# Mutating a nanobody against a DNA repair methyltransferase

The target was a methylated-DNA--[protein]-cysteine S-methyltransferase from Rikenellaceae, a type of enzyme that repairs DNA by moving a methyl group onto its own cysteine. The binder was a 119-residue nanobody. All structures and binding outcomes below were computed, and none was measured.

Target sequence: MEIRYTTDRLSVRCVEYDFVQTAFGEMLTAWCCERERELCFATFTTYLGREAAFAELRALFASATMKKIDSKEDIITTPPQRILLAGTQFRLDVWRALLSIERGRTTTYAALAAIAGHPTAVRAVATSVGRNPISVIVPCHRIVPAAGGIGNYHSGAEIKRRLLEWEAR

Starting nanobody: EVQLQESGGGLVQAGGSLRLSCAASGRTDDIIIMGWFRQAPGKEREFVAEIGLYTGTTYYADSVKGRFTISRDNAKNTVYLQMNSLKPEDTAVYYCAAKLITSLRQYYWGQGTQVTVSS

Computed backbone of the complex, before any changes:
């Protein structure tokens, strides 16, 4: 999987999107169409709803034309060849660190903060984890509290439990 | 911090049935998968069955499909293995196993219960 990082999210001028059913629920998925096709947004709609999910997409790529397409791509069963991560440098550091956490592993927010190069900023790291723009592919569900339990997940704790159970196999 | 206690092992004639139980205690909220492995004398421990405690999704080794059924009682933190149409080849020590959300690659093991199937 090829990963492109940018701090210039406003340079994204065209985004194609659809609502796609997955084994874990409906996702809003969006693809940058400026260059080669790159997945740039994915979130579940089952917790927040379609309107809130689309508002998040629009806020992330405020300069982009949004084009509804008929996509049948389930990114969970058929991972994208290319992704684009757009955000502040601090957020990019956190999301890059998330990508180093392998399937079948979990870690803590404090350990992630150290991997990201921000060991004293654990609360800000946790916020950035919750603002992950590409659910599942960027594995924020693999971060759990040191005190135990499942913790929080942007799309709801039930989806996080299902993802972790699936990955434990 | 998680303890697994098996029960229900014993001696049974070929073609018979047996039901194993595994009760979990301790930090049971961290358990995400429970299951069963078995080890016959001189052989490596092998997978038998497992169940996801949240989804109830089950998986079986090919050698036991159609004969064994895994189930759960989340209120009691217990899983069961119903073993039907038992064969002498099913003779083994059966181990309860669990995976925790903090260590998804590592199994935590019970002490095991002996199952002997006589011909």
């Amino acid at each position: 999987m090829e990963i492109r990082y940018t701090t210039d999210r406003l340079s994204v001028r065209c985004v194609e999107y659809d609502f796609v059913q997955t084994a874990f629920g409906e996702m809003l998925t969006a693809w940058c169409c400026e260059r080669e096709r790159e997945l740039c947004f994915a979130t579940f709609t089952t917790y927040l709803g379609r309107e809130a999910a689309f508002a998040e997409l629009r806020a992330l790529f405020a300069s982009a034309t949004m084009k509804k397409i008929d996509s049948k791509e389930d990114i969970i069963t058929t991972p994208p060849q290319r992704i684009l991560l757009a955000g502040t440098q601090f957020r990019l550091d956190v999301w890059r660190a998330l990508l180093s956490i392998e399937r079948g592993r979990t870690t803590t927010y404090a350990a992630l903060a150290a991997i990201a190069g921000h060991p004293t900023a654990v609360r800000a790291v946790a916020t950035s984890v919750g603002r992950n723009p590409i659910s599942v592919i960027v594995p924020c569900h693999r971060i759990v509290p040191a005190a135990g339990g499942i913790g929080n997940y942007h799309s709801g704790a039930e989806i996080k439990r299902r993802l972790l159970e699936w990955e434990a196999r | 911090e998680v303890q697994l206690q098996e029960s229900g092992g014993g001696l049974v004639q070929a073609g018979g049935s047996l039901r194993l139980s595994c009760a979990a205690s301790g930090r049971t909220d961290d358990i995400i998968i429970m299951g069963w492995f078995r080890q016959a004398p001189g052989k490596e421990r092998e997978f038998v069955a497992e169940i996801g405690l949240y989804t109830g999704t089950t998986y079986y080794a090919d050698s036991v499909k159609g004969r064994f059924t895994i189930s759960r009682d989340n209120a009691k933190n217990t899983v069961y293995l119903q073993m039907n149409s038992l064969k002498p080849e099913d003779t083994a020590v059966y181990y309860c196993a669990a995976k925790l959300i903090t260590s998804l690659r590592q199994y935590y093991w019970g002490q095991g219960t002996q199952v002997t199937v006589s011909s």

The site comprised a helix bearing target E158, R161, R162, L164, E165 and A168, the terminal R169, and loops at E102–T106 and V144–I150. The nanobody met it with all three binding loops, CDR1 to CDR3. Numbering runs sequentially along each chain and follows no antibody scheme. Each mutant was built on the current lead, the best design up to that point, and compared with it.

## 1. I32A and Y54F

After I32A and Y54F, the predicted affinity was about the same, and the starting design remained the lead. In CDR1, I32 had packed against target L164 and E165, whereas alanine only grazed E165. In CDR2, F54 lost tyrosine's contacts with target E158 and R162, but packed on R161 and E165 and kept the backbone hydrogen bond to E165. Neither the bulk of I32 nor the tyrosine hydroxyl appeared essential.

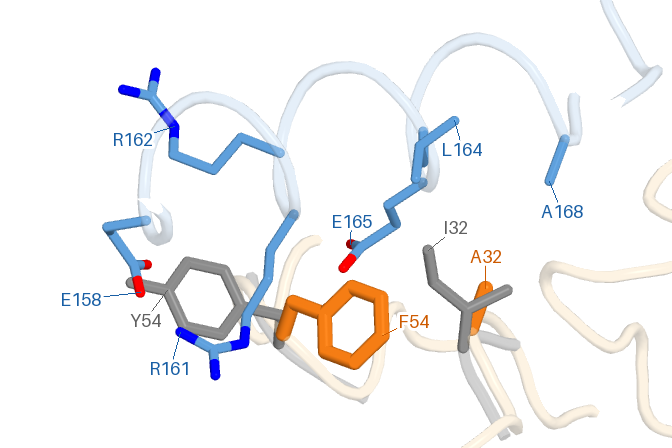
Y54F and I32A beside target R161, L164 and E165, with old side chains in gray, new ones in orange and target residues in blue. Each close-up shows one of several predicted models, with close polar atoms joined by dashes; the text counts only contacts that most of the models share.

## 2. G52S and L104S

Following G52S and L104S, the modelled complex was far less stable, and both were discarded. G52 in CDR2 had lightly touched target E165, while L104 in CDR3 had rested on target G104, T106 and A168. The mutant had no reliable pose. Serine may have crowded the first position or left the second short of nonpolar surface.

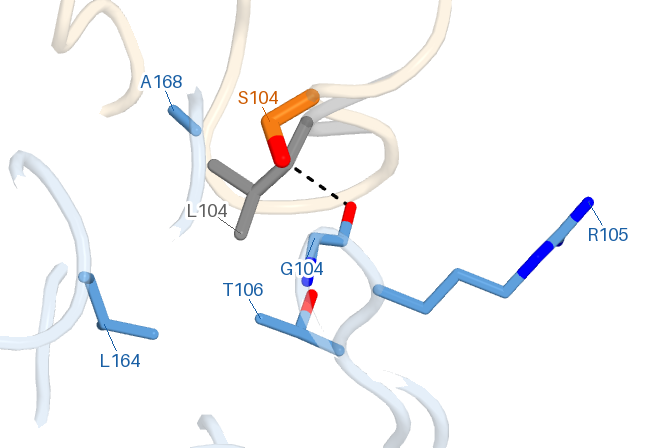
L104S with target G104, T106 and A168.

## 3. L53M and I101V

The binder was changed by L53M and I101V, with essentially no net effect on predicted binding, so the lead stood. Binder residue 53 still hydrogen-bonded to target E165, and residue 101 to target T106. Both bonds used the binder's backbone, which probably explains the tolerance. Valine, one carbon shorter than isoleucine, lost the packing against target I150.

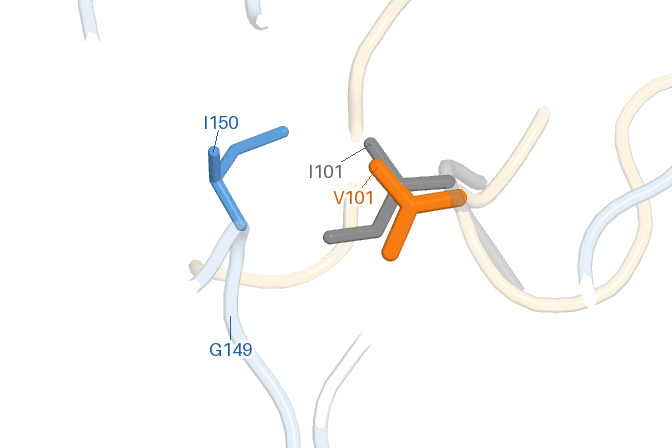
I101V near target G149 and I150.

## 4. T57R and T102S

T57R and T102S yielded a tighter predicted binder, which became the current lead. Residue 57 in CDR2 had no steady target contact before or after, and residue 102 in CDR3 only brushed target T106 in both forms. The contacts did not explain the gain.

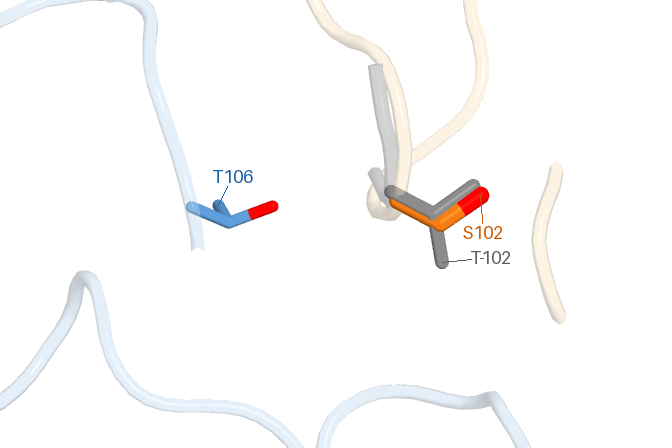
T102S beside target T106.

## 5. K99A and R105H

After K99A and R105H, the computed affinity was much lower, and the lead was retained. In CDR3, K99 had packed on target A168 and hydrogen-bonded to its backbone. Binder R105 had formed a salt bridge with target E102, bonded to the backbone of target R103, and packed on target G104 and R105, despite the latter's like charge. No dependable pose emerged, plausibly because two long, positive hydrogen-bond donors had gone at once.

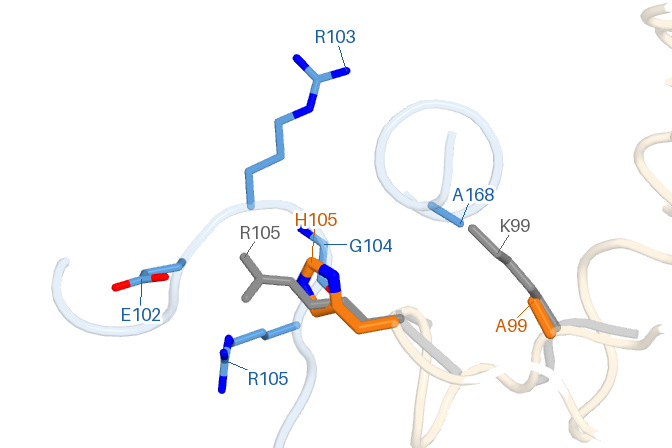
R105H and K99A with target E102, R103 and A168.

## 6. Y54S, S103L and L104V

Following Y54S, S103L and L104V, the complex was predicted to be less stable, and the mutant was dropped. S54 kept the backbone bond to target E165 but no longer packed on R161. L103 lost serine's faint touch on target T106, and V104 traded that same threonine for target R105.

Elsewhere, binder D29 gained a backbone bond to target R161 and T55 packed on target R162. However, K99 lost its packing on target A168 and binder R105 its bond to target R103, suggesting that CDR3 sat less well.

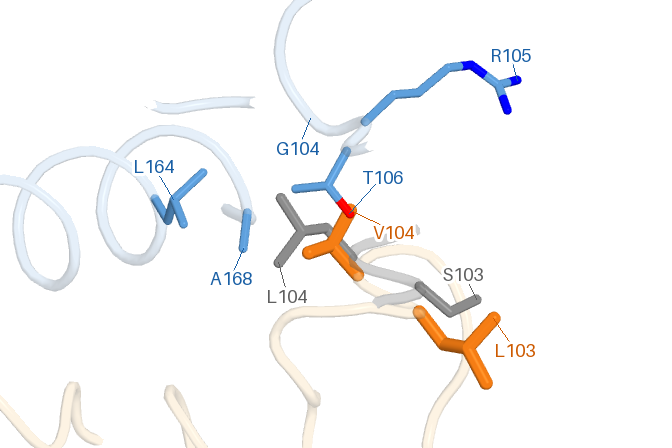
L104V and S103L near target G104, R105, T106 and A168.

## 7. I32V, E50D and Y59K

The binder received I32V, E50D and Y59K. Predicted binding was enhanced, and all three were carried forward. V32 gave up isoleucine's packing and only skimmed target E165 and A168. D50 preserved the salt bridge to target R169 with a shorter side chain, while K59 scarcely reached that arginine, on which tyrosine had packed.

Meanwhile, binder Y54 gained packing on target E165, and T55 on target R162. Trimming the surrounding residues may have let CDR2 settle against the helix, though no single mutation could be credited.

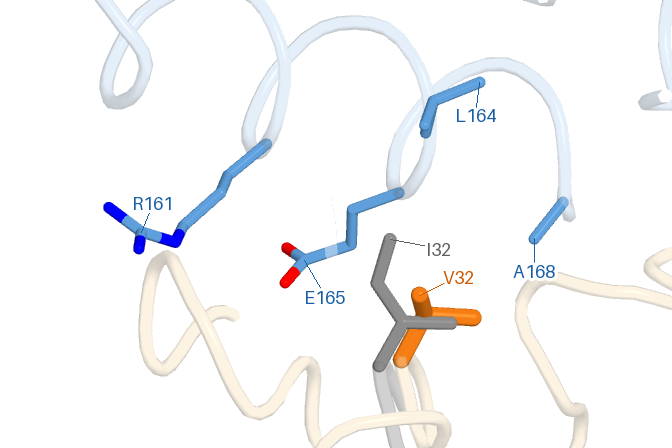
I32V facing target L164, E165 and A168.

## 8. G52S, T55F and S102R

G52S, T55F and S102R produced a far looser binder in the model, leaving the lead unchanged. T55 had held target E165 through both backbone and side-chain hydrogen bonds. Phenylalanine, which has no hydroxyl, made neither and packed only on target R162. S52 now pressed against E165, and binder Y54 lost that contact while gaining target E158.

R102 reached target V144 and G148 and bonded to the backbones of P145 and G149. These additions apparently could not offset the disruption around E165.

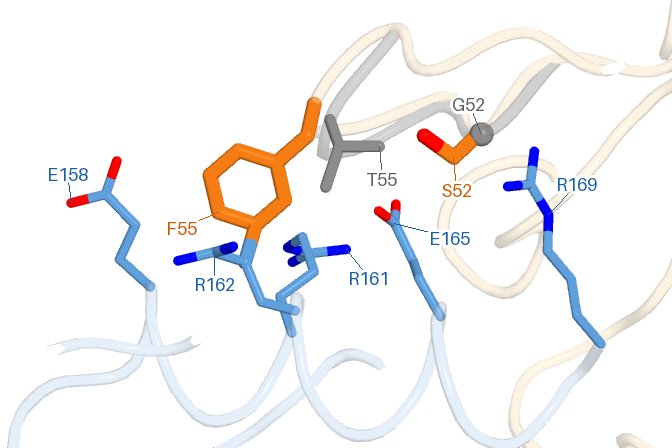
T55F and G52S with target R162, E165 and R169.

## 9. G52N and S102L

After G52N and S102L, the predicted affinity was far lower, and neither was kept. G52 had lain close to target E165 and R169, and S102 had grazed target T106. The mutant could not be placed with confidence. This was another large loss involving G52, hinting that the position had little room for a side chain.

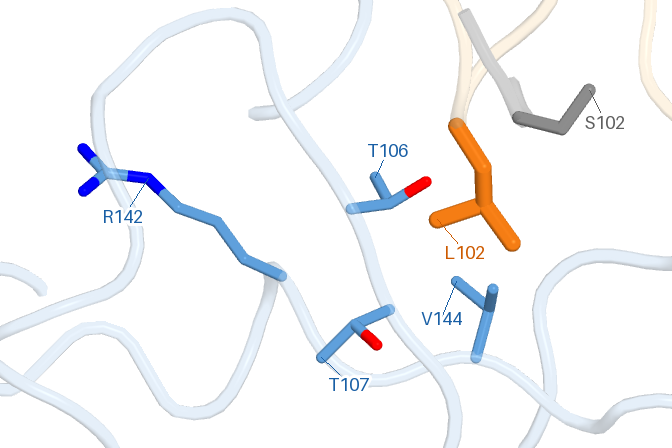
S102L, overlaid on the lead's pose, near target T106, R142 and V144.

## 10. T55D and R105K

Following T55D and R105K, the computed complex was less stable, so the lead stayed. D55 retained the backbone bond to target E165, but lost threonine's side-chain bond and packing and put a negative charge beside that glutamate. K105 packed only on target G104, without the salt bridge to E102 or the bond to R103. Lysine preserves charge but lacks arginine's broad guanidinium group, which can engage several partners. Either mutation could have contributed.

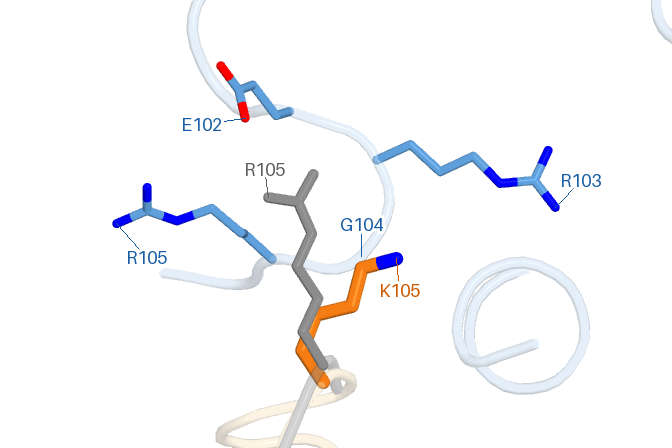
R105K with target E102, R103, G104 and R105.

## 11. V32A and L104Q

The mutations V32A and L104Q severely impaired predicted binding and were set aside. A32 made the same faint contacts as valine. Q104 only skimmed the target loop and lost leucine's contact with target A168, while binder I101 stopped packing on target V144. Since alanine at 32 had been tolerated in the first mutant, the polar replacement of L104 was the likelier cause.

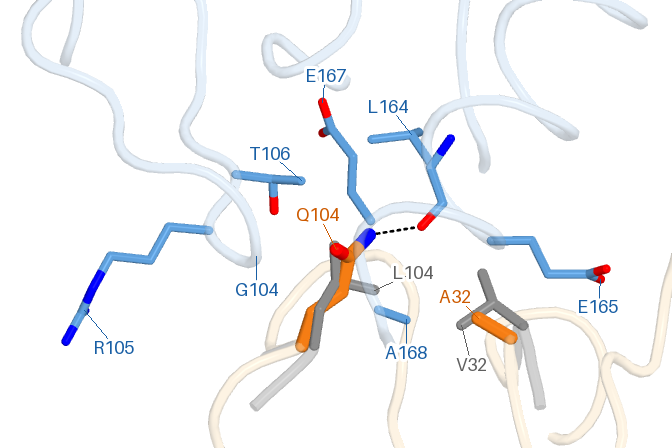
L104Q and V32A near target G104, T106, E165 and A168.

## 12. Y54T and S102Q

Y54T and S102Q yielded a much tighter predicted binder, which took over as the lead. T54 kept the packing on target R161 and the backbone bond to E165, though it no longer packed on E165. Its methyl group may supply contact that serine had lacked here. Q102 turned a glancing touch on target T106 into a backbone hydrogen bond, perhaps by adjusting CDR3. These modest changes did not fully explain so large a gain, and neither mutation was tested alone.

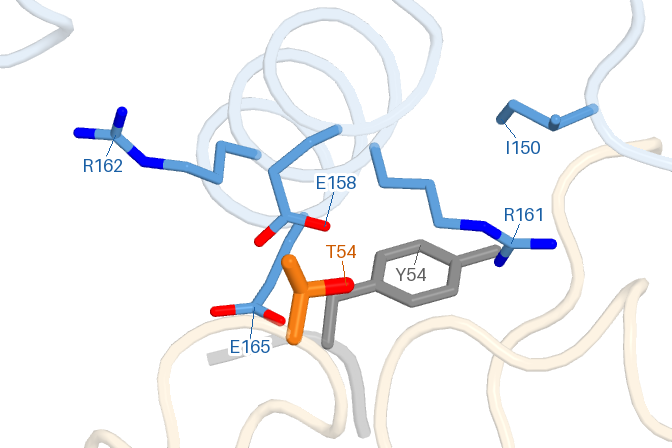
Y54T beside target E158, R161, R162 and E165.

## 13. I51F, R57G and R105S

After I51F, R57G and R105S, the modelled affinity was much lower, and the mutant was dropped. F51 brushed target R169 as isoleucine had, and G57 retained the backbone bond to R169 that R57 now made in the lead. S105, however, lost arginine's whole network and merely grazed target G104. That was the most visible explanation, although the CDR2 mutations might also have altered the fold.

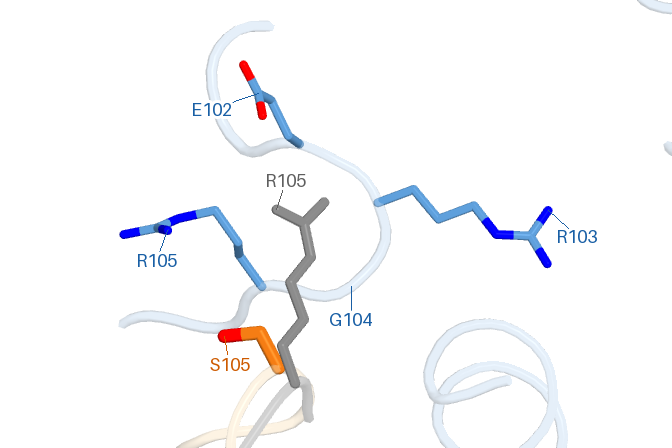
R105S with target E102, R103, G104 and R105.

## 14. I33L and G52D

Following I33L and G52D, the complex was predicted to be far less stable, and the lead held. I33 in CDR1 had packed on target E165, A168 and R169, and G52 had sat beside E165 and R169. No trustworthy pose was found. Aspartate would add bulk and like charge near E165, while leucine's different branching might fit the helix less well.

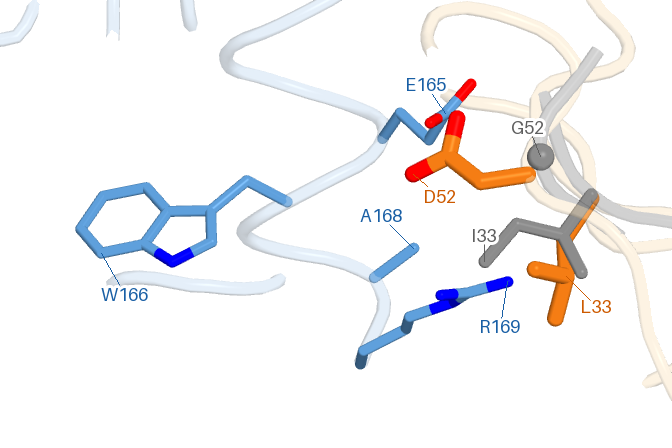
I33L and G52D, overlaid on the lead's pose, with target E165, A168 and R169.

## 15. G52N and R105N

The binder was changed by G52N and R105N. Predicted binding suffered heavily, and both were discarded. Again there was no reliable pose. Asparagine could have crowded target E165 and R169 from binder position 52, and at 105 it had no charge with which to pair with target E102.

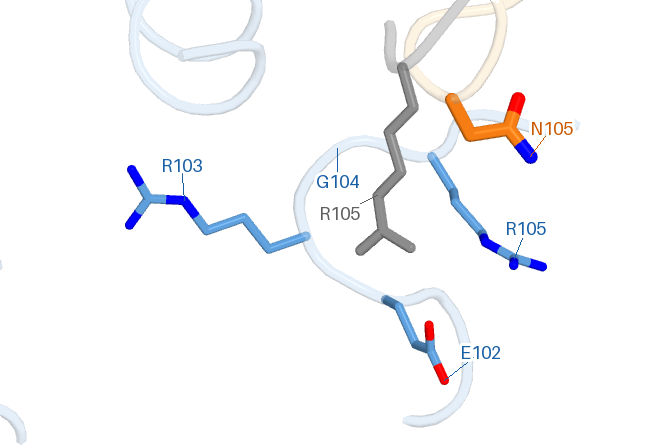
R105N near target E102, R103, G104 and R105.

## 16. D50E and R57T

D50E and R57T gave a binder predicted to be roughly equivalent to the current lead, which was kept. E50 lost aspartate's salt bridge and barely reached target R169. T57 replaced a backbone bond to R169 with a side-chain bond and packing, and binder T55 gained a bond to it too, while I33 lost its packing on target E165. The new contacts with R169 may have compensated for the losses.

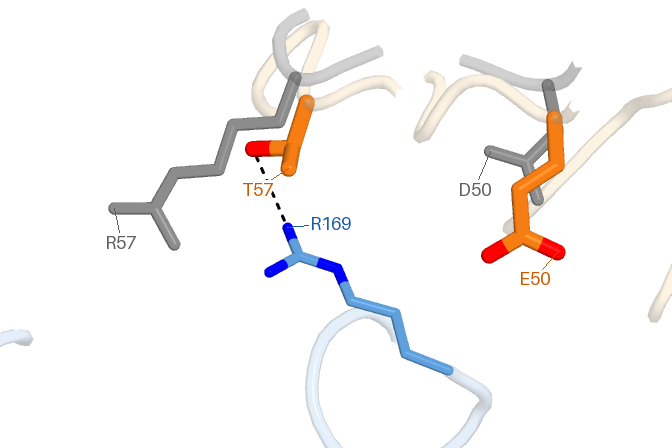
R57T and D50E around target R169.

## 17. G52D and I101V

After G52D and I101V, the computed affinity was far lower, and the lead remained. I101 had packed on target V144, G149 and I150 and bonded through its backbone to T106, but the mutant had no dependable pose. I101V had been tolerated in an earlier background, so adding aspartate at binder position 52, beside target E165, was the more probable cause.

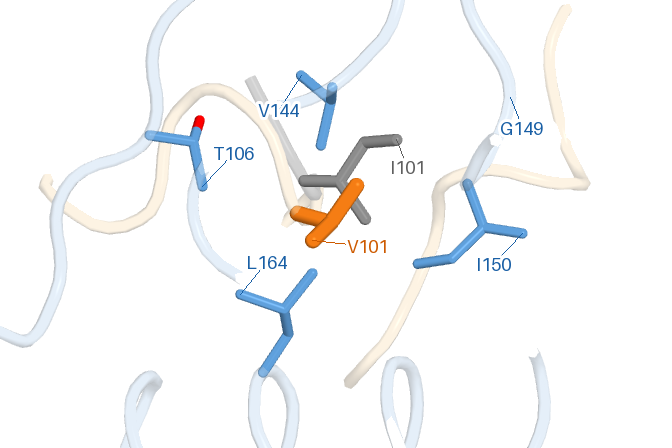
I101V, overlaid on the lead's pose, near target T106, V144, G149 and I150.

## The resulting design

The best design was mutant 12, carrying I32V, E50D, Y54T, T57R, Y59K and T102Q. It was predicted to bind far better than the starting nanobody, with a confidently modelled interface.

Final sequence: EVQLQESGGGLVQAGGSLRLSCAASGRTDDIVIMGWFRQAPGKEREFVADIGLTTGRTKYADSVKGRFTISRDNAKNTVYLQMNSLKPEDTAVYYCAAKLIQSLRQYYWGQGTQVTVSS

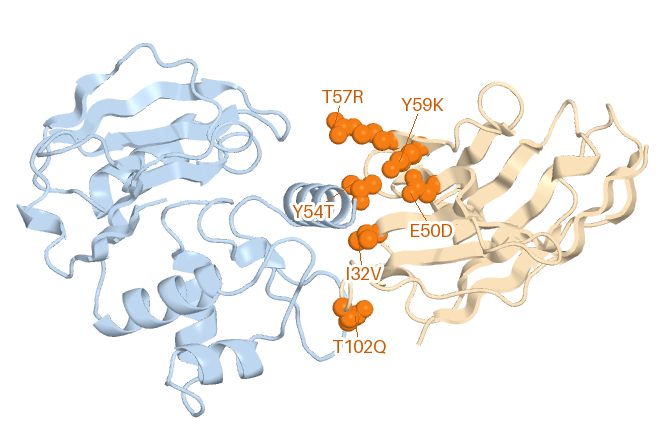
The final complex, with the target in pale blue, the binder in pale orange and side chains that differ from the start as orange spheres.

## What this target wants from a binder

At the target helix, the predictions favored a compact CDR2 that hydrogen-bonded to E165 through the backbones of binder residues 53 to 55 and the hydroxyl of T55. The best design had threonine at 54 against target R161 and isoleucine at 33 on the helix end. Target R169 took either a salt bridge from D50 or hydrogen bonds from nearby threonines.

In CDR3, they favored arginine at 105 for target E102 and R103, and leucine at 104 against target G104, T106 and A168. K99 bonded to the backbone of target A168, while I101 and Q102 made backbone bonds to target T106.

The changes to avoid were any replacement of binder G52 or R105, a smaller or polar residue at 104, and an acidic or aromatic one at 55. Every mutant carrying one of these was predicted to bind worse, although each was made alongside other mutations, so the individual effects remain inferences.